# Edits to an antibody Fv against an Rrf2 family regulator

The target is an Rrf2 family transcriptional regulator from Anaerolineae.

Target sequence: MNEAVHNYIRTKKIDSFQKLRLLLFLHRHPHMRVSSQELAHRLHLGDTLLIETILADLRQSGLVTQMGNNYQLPDEPELKLYLQQLASAFEHPVTRQELLKQVKPTRVPAPL

Starting Fv, with heavy and light chains each numbered sequentially: VH: EVQLVESGGGLVQPGGSLRLSCAASGLTLNDHATRWVRQAPGKGLEWVSLIALFNLTFYADSVKGRFIISRHNSKNILYLQMNSLRAEDTAVYFCARRDPQGNKRVWGQGTAVTVSA VL: DIQLTQSPSFLSASVGDRVTITCRASQGIERSLAWYQQKPGRAPKLLIYAGDYLQSGVPSRFSGSGSGTVFTLTISSLQPEDFATYYCQQTYSISRTFGQGTKLEIK

In silico complex, binder last:
Amino acid sequence: MNEAVHNYIRTKKIDSFQKLRLLLFLHRHPHMRVSSQELAHRLHLGDTLLIETILADLRQSGLVTQMGNNYQLPDEPELKLYLQQLASAFEHPVTRQELLKQVKPTRVPAPL
Amino acid sequence: EVQLVESGGGLVQPGGSLRLSCAASGLTLNDHATRWVRQAPGKGLEWVSLIALFNLTFYADSVKGRFIISRHNSKNILYLQMNSLRAEDTAVYFCARRDPQGNKRVWGQGTAVTVSA
Amino acid sequence: DIQLTQSPSFLSASVGDRVTITCRASQGIERSLAWYQQKPGRAPKLLIYAGDYLQSGVPSRFSGSGSGTVFTLTISSLQPEDFATYYCQQTYSISRTFGQGTKLEIK
Repeated sequence: MNEAVHNYIRTKKIDSFQKLRLLLFLHRHPHMRVSSQELAHRLHLGDTLLIETILADLRQSGLVTQMGNNYQLPDEPELKLYLQQLASAFEHPVTRQELLKQVKPTRVPAPL
Repeated sequence: EVQLVESGGGLVQPGGSLRLSCAASGLTLNDHATRWVRQAPGKGLEWVSLIALFNLTFYADSVKGRFIISRHNSKNILYLQMNSLRAEDTAVYFCARRDPQGNKRVWGQGTAVTVSA
Repeated sequence: DIQLTQSPSFLSASVGDRVTITCRASQGIERSLAWYQQKPGRAPKLLIYAGDYLQSGVPSRFSGSGSGTVFTLTISSLQPEDFATYYCQQTYSISRTFGQGTKLEIK
């Protein structure tokens, strides 16, 4: 996993598996405007409080924007450059393991 | 409150150089993309350059190879080094970026550059 | 670069009129389009982002629509303070090009 991906995760505080899952979900659907309830459903999470906590953290890091009751990726096309590198790291078996170690999934329950 | 203030504009001869500054307060420049936009007298807006996280830089074709965008993170200042200036570079230059937690766009007041013999 | 063409380039209208400005992109840009208002001697002011989302603090008489290659800005009932030049900007690519502008004059 390259140093730029490692630095991005640290700088943007992508410090849980569920943050990574949510962010990669939005990256695959870049124009989707979704509520926290719909995100909980699509990510197979039964607890909207966890999702709302993750969204607040991602919003503070500048990785999502809130539009009324809905959320979306920010309108910043350079963000795709960084998110594509994260997505590529997640798709390759070796770099996925390195990525998952860095986001520390044992600090956040894995099924959530 | 979030503010961007441009400075360093002035009169310069063709072929000359000038460095513009954009001082930021109430936000940190190194955590989001920040850009320069210019407007020639009586003309429309033209995107010039952008610097993103980790000093990734981009330029409009009209300035590529002549202009250098950079920032000083500890001083929270964005720079635009303009070299080999031409008459068509005459414009008011604005810096702009997204508000840290919202969808607002923060713009400076602009600084005027005139390239004339 | 993605080229944006606005129509009309000039528009003269009366207070209370419904005004529509069109922006056409040279390629598909999904919903990645912003609208700005600029008054002489001032920095541009964001009105609409993401194609149709009204910026906080902007009067509700402003609205945006469209996706893909054709977008519109509508002012439902023109007010005297709406005299300005209007620009579209694509936010689909990093180069973030602007339309040539539409100057709106109030009769």

All structures and effects on binding are a prediction model's estimates, presumably reasonable but not measured.

## Heavy p.Pro100Glu, light p.Asp52His and light p.Tyr53Trp

In the parent, heavy Pro100 (CDR-H3) grazes target Arg59. In CDR-L2, light Asp52 forms a salt bridge with target Arg33, while light Tyr53 rests on target Met67 and hydrogen-bonds to the Gly68 backbone. The mutant is expected to be a much weaker binder and is dropped. It has no reliable pose. Lost CDR-L2 contacts may be responsible, but the edits cannot be separated.

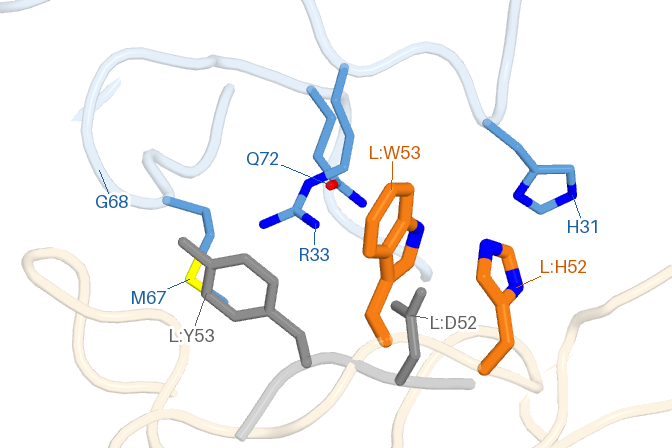
Light p.Tyr53Trp and p.Asp52His (old side chains gray, new orange) beside target Arg33, Met67 and Gly68 (blue). Dashes in these pictures mark polar contacts in a single prediction; the text goes by what most predictions agree on, which may be fewer bonds.

## Light p.Ser93Thr

Light Ser93 (CDR-L3) only brushes target Pro77. The edit is predicted to be neutral, and the parent stays. Threonine makes the same marginal contact, so its extra methyl group apparently adds little.

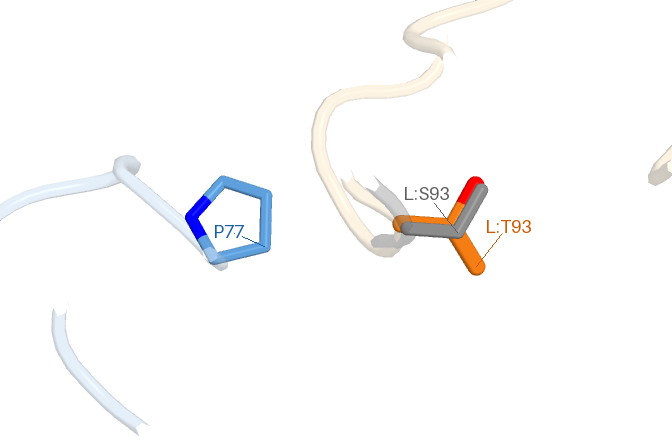
Light p.Ser93Thr beside target Pro77.

## Heavy p.Leu56Pro

Heavy Leu56 (CDR-H2) lightly touches target Leu81 and Tyr82. Proline is predicted to be deleterious and is not kept. It grazes only Leu81, heavy Phe54 leaves target Tyr82, and light Tyr53 loses its bond to target Gly68. Proline's constrained backbone may distort the loop here.

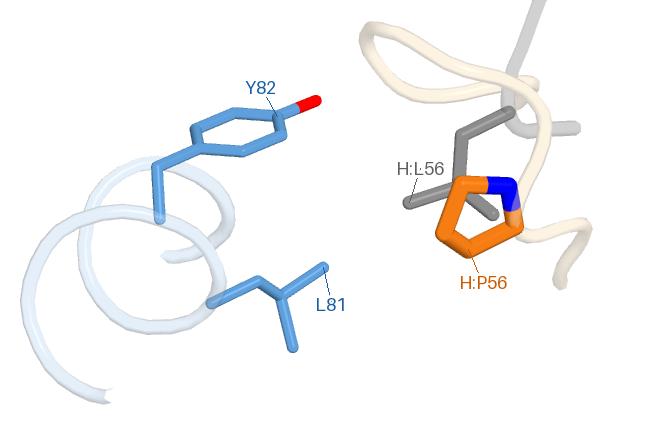
Heavy p.Leu56Pro near target Leu81 and Tyr82.

## Light p.Arg31Glu

Light Arg31 (CDR-L1) lies near another positive residue, target Arg33. Reversing its charge is predicted to be very harmful, so arginine stays. No dependable complex emerges. The parent's contacts do not explain this, since glutamate should in principle attract Arg33.

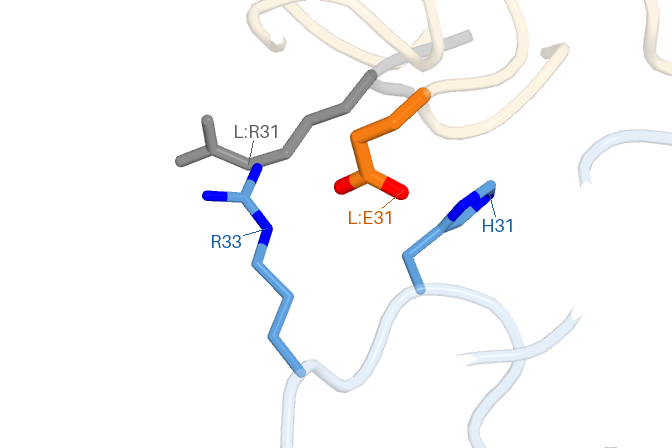
Light p.Arg31Glu near target His31 and Arg33.

## Heavy p.Phe54Asn, light p.Ala50Met and light p.Arg96Met

Heavy Phe54 (CDR-H2) lies against target Asn7, Tyr8 and Tyr82. Light Ala50 (CDR-L2) makes a backbone hydrogen bond to target Arg33, and light Arg96 (CDR-L3) touches target Pro77 and pairs with Glu78. Together the edits are predicted to be neutral and are not adopted.

Heavy Asn54 hydrogen-bonds to the backbone of target Ala4. Light Met50 keeps its bond and adds contact with target Thr65, Gln72, Pro74 and Asp75. Light Met96 retains target Pro77, while heavy Arg35 takes over the Glu78 salt bridge. Gains and losses may cancel.

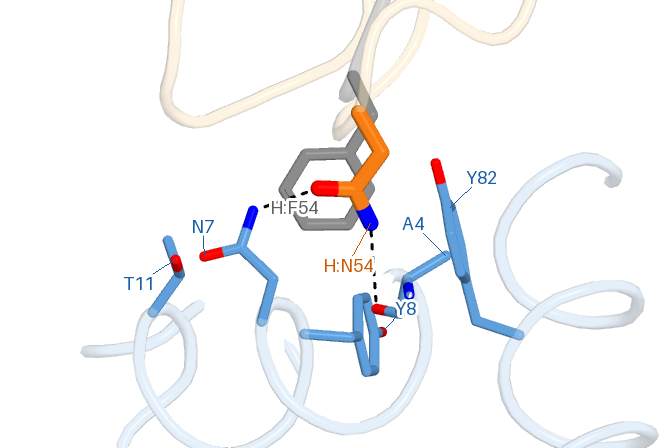
Heavy p.Phe54Asn with target Ala4, Asn7, Tyr8 and Tyr82.

## Heavy p.Leu53His, light p.Tyr53Lys and light p.Ile94Leu

Heavy Leu53 (CDR-H2) sits against target Tyr8, Thr11 and Tyr82, light Tyr53 against target Met67, and light Ile94 (CDR-L3) against target Pro77, Glu78 and Leu81. The combination is predicted to be strongly deleterious and is discarded. The mutant cannot be placed with confidence, possibly because polar side chains suit these packing sites poorly.

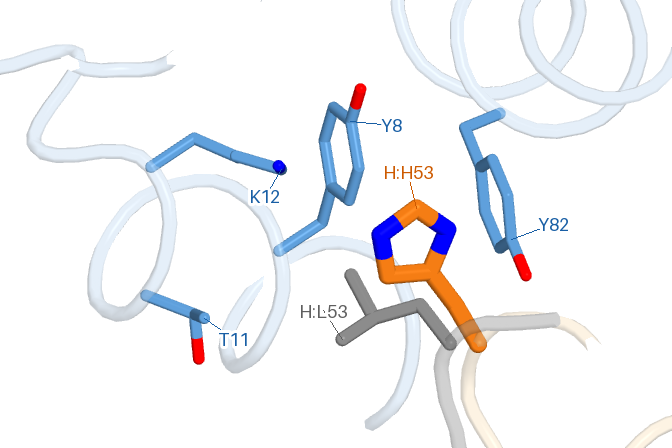
Heavy p.Leu53His, overlaid on the parent's pose, with target Tyr8, Thr11 and Tyr82.

## Heavy p.Asn103Leu

Heavy Asn103 (CDR-H3) contacts target Thr65. A weaker binder is expected with leucine, so the parent stands. Leucine still meets Thr65, while light Tyr53 trades its bond to target Gly68 for contact with Arg33. The local contacts offer no clear explanation.

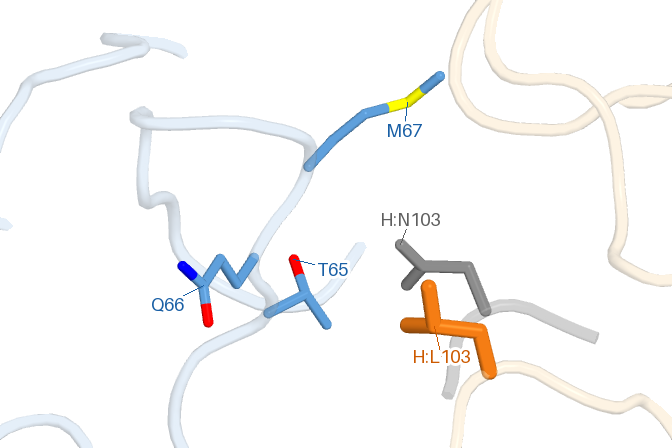
Heavy p.Asn103Leu beside target Thr65, Gln66 and Met67.

## Heavy p.Pro100Ile, heavy p.Lys104Glu and light p.Ser93Thr

Heavy Pro100 and light Ser93 skim target Arg59 and Pro77, respectively, and heavy Lys104 (CDR-H3) has no stable target contact. The edits are predicted to be beneficial, and all three enter the parent. Heavy Ile100 brushes the target from Arg59 to Gly62, whereas the other two gain no contacts. Because the light edit is neutral alone, the benefit probably involves one or both heavy edits.

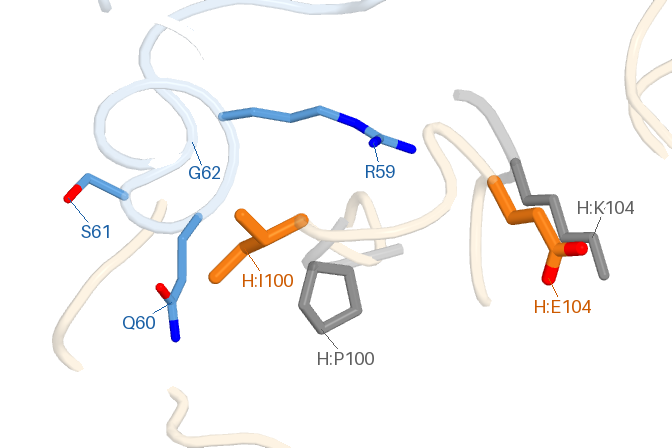
Heavy p.Pro100Ile and p.Lys104Glu with target Arg59 through Gly62.

## Light p.Tyr53Thr

This edit removes the light Tyr53 side chain that meets target Met67 and Gly68. The mutant is expected to bind far more weakly, and tyrosine is retained. No convincing pose is found. Threonine is probably too short to supply both the packing and the hydrogen bond.

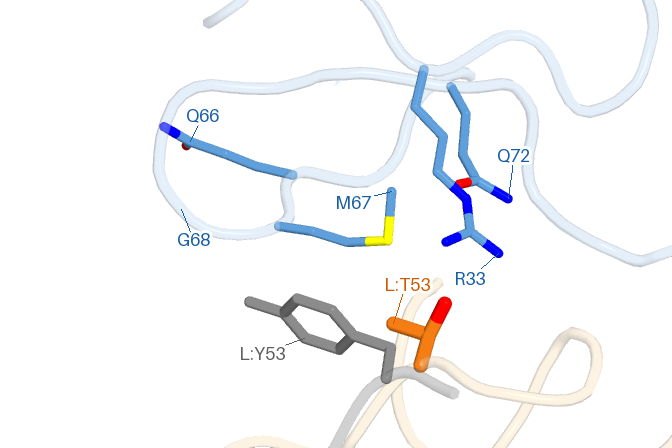
Light p.Tyr53Thr near target Arg33, Met67 and Gly68.

## Heavy p.Phe54Pro, light p.Arg31Glu and light p.Tyr53Thr

Heavy Phe54 touches target Asn7, Tyr8 and Tyr82, light Arg31 neighbours target Arg33, and light Tyr53 engages target Met67 and Gly68. Predicted to be very harmful, the set is rejected. Its pose is uncertain. Each light edit is already damaging alone, so the result says little about the proline.

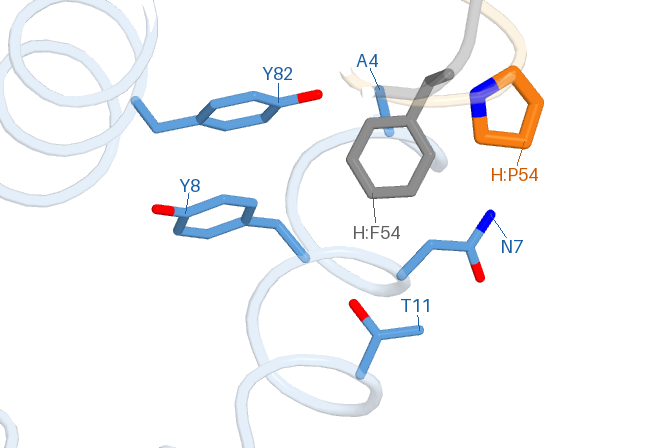
Heavy p.Phe54Pro with target Asn7, Tyr8 and Tyr82.

## Heavy p.Phe54Ile, heavy p.Ile100Pro and light p.Tyr53Ile

Heavy Phe54 and light Tyr53, with the contacts just described, both become isoleucine. Heavy Ile100, which skirts target Arg59 to Gly62, reverts to proline. A much weaker binder is expected, and the parent is unchanged. There is no trustworthy pose, and losing light Tyr53 could be reason enough.

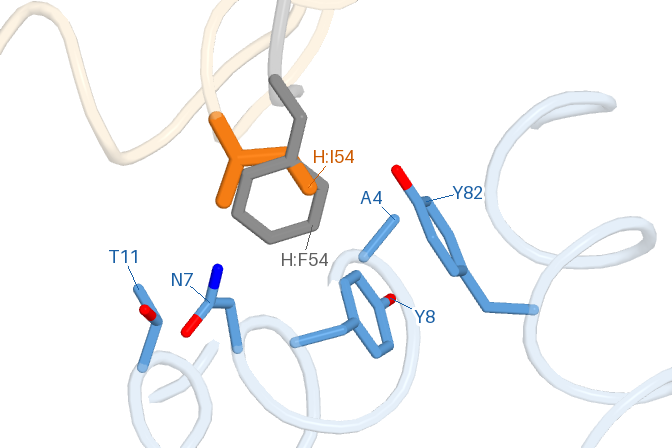
Heavy p.Phe54Ile with target Asn7, Tyr8 and Tyr82.

## Heavy p.Phe54Leu, heavy p.Leu56Tyr and light p.Ser32Ala

Heavy Phe54 covers target Asn7, Tyr8 and Tyr82, heavy Leu56 grazes target Leu81 and Tyr82, and light Ser32 (CDR-L1) hydrogen-bonds to target Asp75. These edits are predicted to be highly deleterious and are left out. The binding mode is unresolved. Loss of the serine hydroxyl and altered CDR-H2 packing are both possible causes.

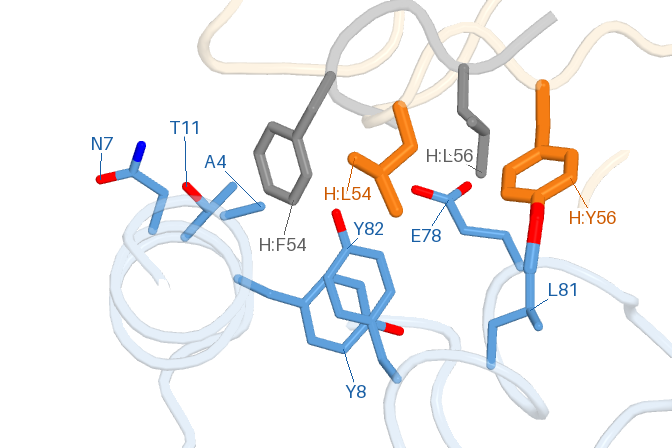
Heavy p.Phe54Leu and p.Leu56Tyr near target Tyr8, Leu81 and Tyr82.

## Heavy p.His32Asp

Heavy His32 (CDR-H1) hydrogen-bonds to target Lys12. Aspartate is predicted to be helpful and joins the parent. It loses that bond and lies near the like-charged target Glu78, so its own contacts do not explain the gain.

The benefit may come from a wider rearrangement. Target Glu76 now pairs with heavy Arg105 and light Arg96 instead of heavy Arg98, which settles against target Gly62.

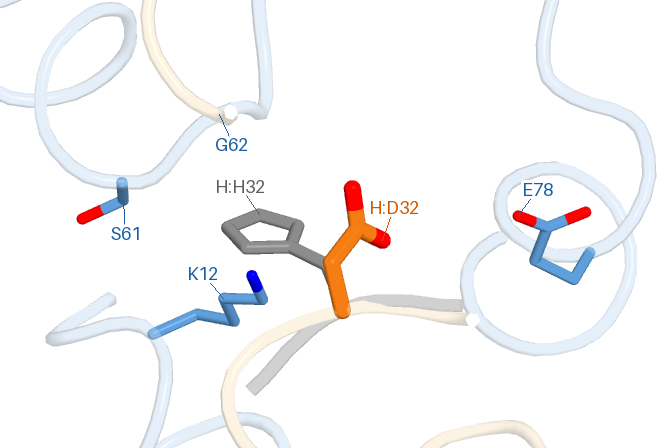
Heavy p.His32Asp with target Lys12, Gly62 and Glu78.

## Heavy p.Ile100Thr, light p.Tyr53Arg and light p.Arg96His

Heavy Ile100 now rests on target Gly62, and light Tyr53 holds target Met67 and Gly68. Light Arg96 bridges target Glu76 and Glu78 and touches Pro77. The mutant is expected to be a far weaker binder and is set aside. It lacks a reliable pose. Removing light Tyr53 is again a plausible cause, though the other edits may contribute.

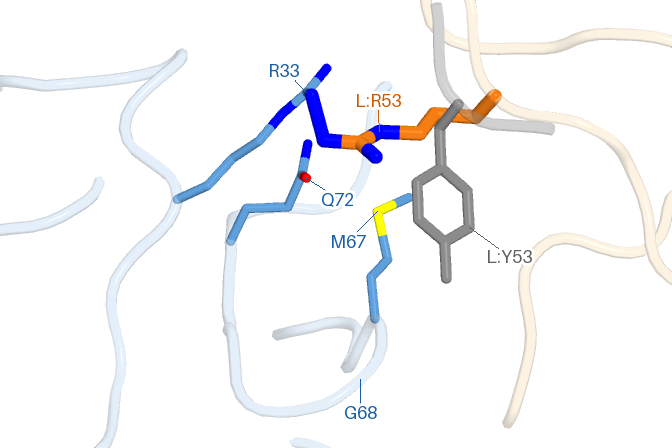
Light p.Tyr53Arg near target Arg33, Met67 and Gly68.

## Heavy p.Phe58Trp, light p.Glu30Tyr and light p.Arg31Gln

Heavy Phe58 (CDR-H2) just reaches target Leu81. In CDR-L1, light Glu30 hydrogen-bonds to target His31, and light Arg31 sits near target Arg33. The edits are predicted to be harmful and are not carried forward.

Heavy Trp58 contacts target Leu81 more fully, and light Gln31 hydrogen-bonds to target Arg33. However, light Tyr30 touches target His31 without the hydrogen bond, and light Arg96 loses target Pro77 and Glu78. These losses may outweigh the gains.

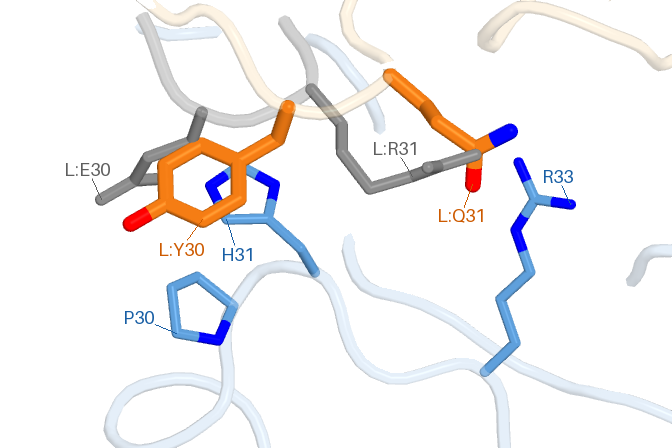
Light p.Arg31Gln and p.Glu30Tyr beside target Pro30, His31 and Arg33.

## Heavy p.Phe54Pro, light p.Gly51Ala and light p.Arg96Tyr

Heavy Phe54 now contacts target Asn7, Tyr8 and Thr11, light Gly51 (CDR-L2) has no consistent target partner, and light Arg96 spans target Glu76 to Glu78. This combination is predicted to be beneficial and becomes the parent.

Heavy Pro54 fits against target Ala4 and Asn7, while light Ala51 gains no contact. Light Tyr96 hydrogen-bonds to both target glutamates and keeps Pro77. New salt bridges link heavy Asp32 to target Lys12 and heavy Arg35 to target Glu76. This polar network may explain the gain, but no single edit can be credited.

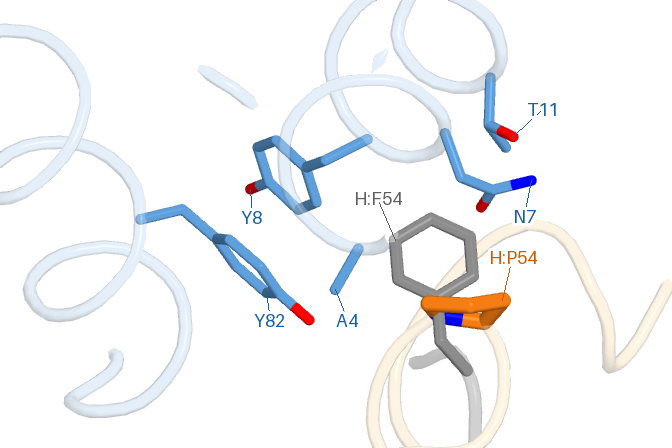
Heavy p.Phe54Pro with target Ala4, Asn7, Tyr8 and Thr11.

## Heavy p.Leu56Phe, heavy p.Asn103Gln and light p.Ile94Gln

Heavy Leu56 brushes target Leu81 and Tyr82, heavy Asn103 skims target Arg59, Thr65 and Gln66, and light Ile94 lies against target Pro77 and Glu78. The set is predicted to be strongly deleterious, so the parent remains.

Heavy Phe56 meets target Ala4 and Tyr82. Heavy Gln103 hydrogen-bonds to target Arg59, while heavy Ile100 loses its backbone bond to that residue. Light Gln94 swaps packing for a bond to the target Pro77 backbone. The new polar contacts may be poor substitutes for those lost.

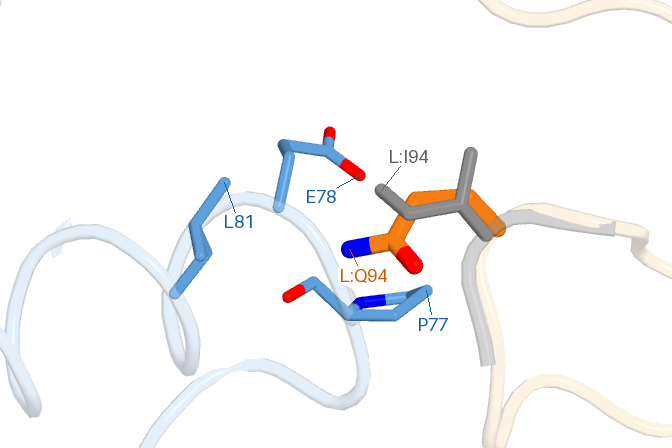
Light p.Ile94Gln beside target Pro77, Glu78 and Leu81.

## The resulting design

The best design carries heavy p.His32Asp, p.Phe54Pro, p.Pro100Ile and p.Lys104Glu with light p.Gly51Ala, p.Ser93Thr and p.Arg96Tyr. It is expected to be a much stronger binder than the starting Fv.

Final sequence: VH: EVQLVESGGGLVQPGGSLRLSCAASGLTLNDDATRWVRQAPGKGLEWVSLIALPNLTFYADSVKGRFIISRHNSKNILYLQMNSLRAEDTAVYFCARRDIQGNERVWGQGTAVTVSA VL: DIQLTQSPSFLSASVGDRVTITCRASQGIERSLAWYQQKPGRAPKLLIYAADYLQSGVPSRFSGSGSGTVFTLTISSLQPEDFATYYCQQTYTISYTFGQGTKLEIK

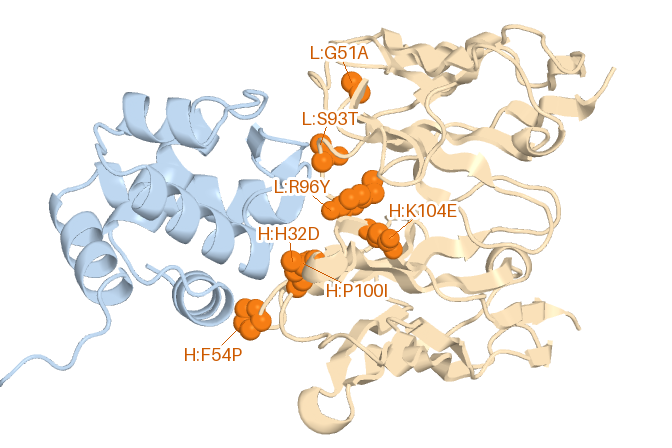
The final complex, with the target pale blue, the binder pale orange and side chains that differ from the start as orange spheres.

## What the predictions favor

The predictions favor polar partners around target Asp75, Glu76 and Glu78: arginines at heavy 35 and 105, and hydroxyl groups at light 32, 91 and 96. Aspartate is preferred to histidine at heavy 32, near target Lys12, and light Asp52 pairs with target Arg33. Nonpolar packing comes from heavy Leu53 on target Tyr8 and Thr11, heavy Ile100 on target Ser61 and Gly62, and light Ile94 on target Pro77, although none is tested alone. Heavy 54 need not be aromatic, nor light 96 charged, in suitable combinations.

The clearest preference is for tyrosine at light 53, facing target Met67 and Gly68, as every mutant lacking it is predicted to bind much more weakly. The predictions also argue against glutamate at light 31, proline at heavy 56 and leucine at heavy 103.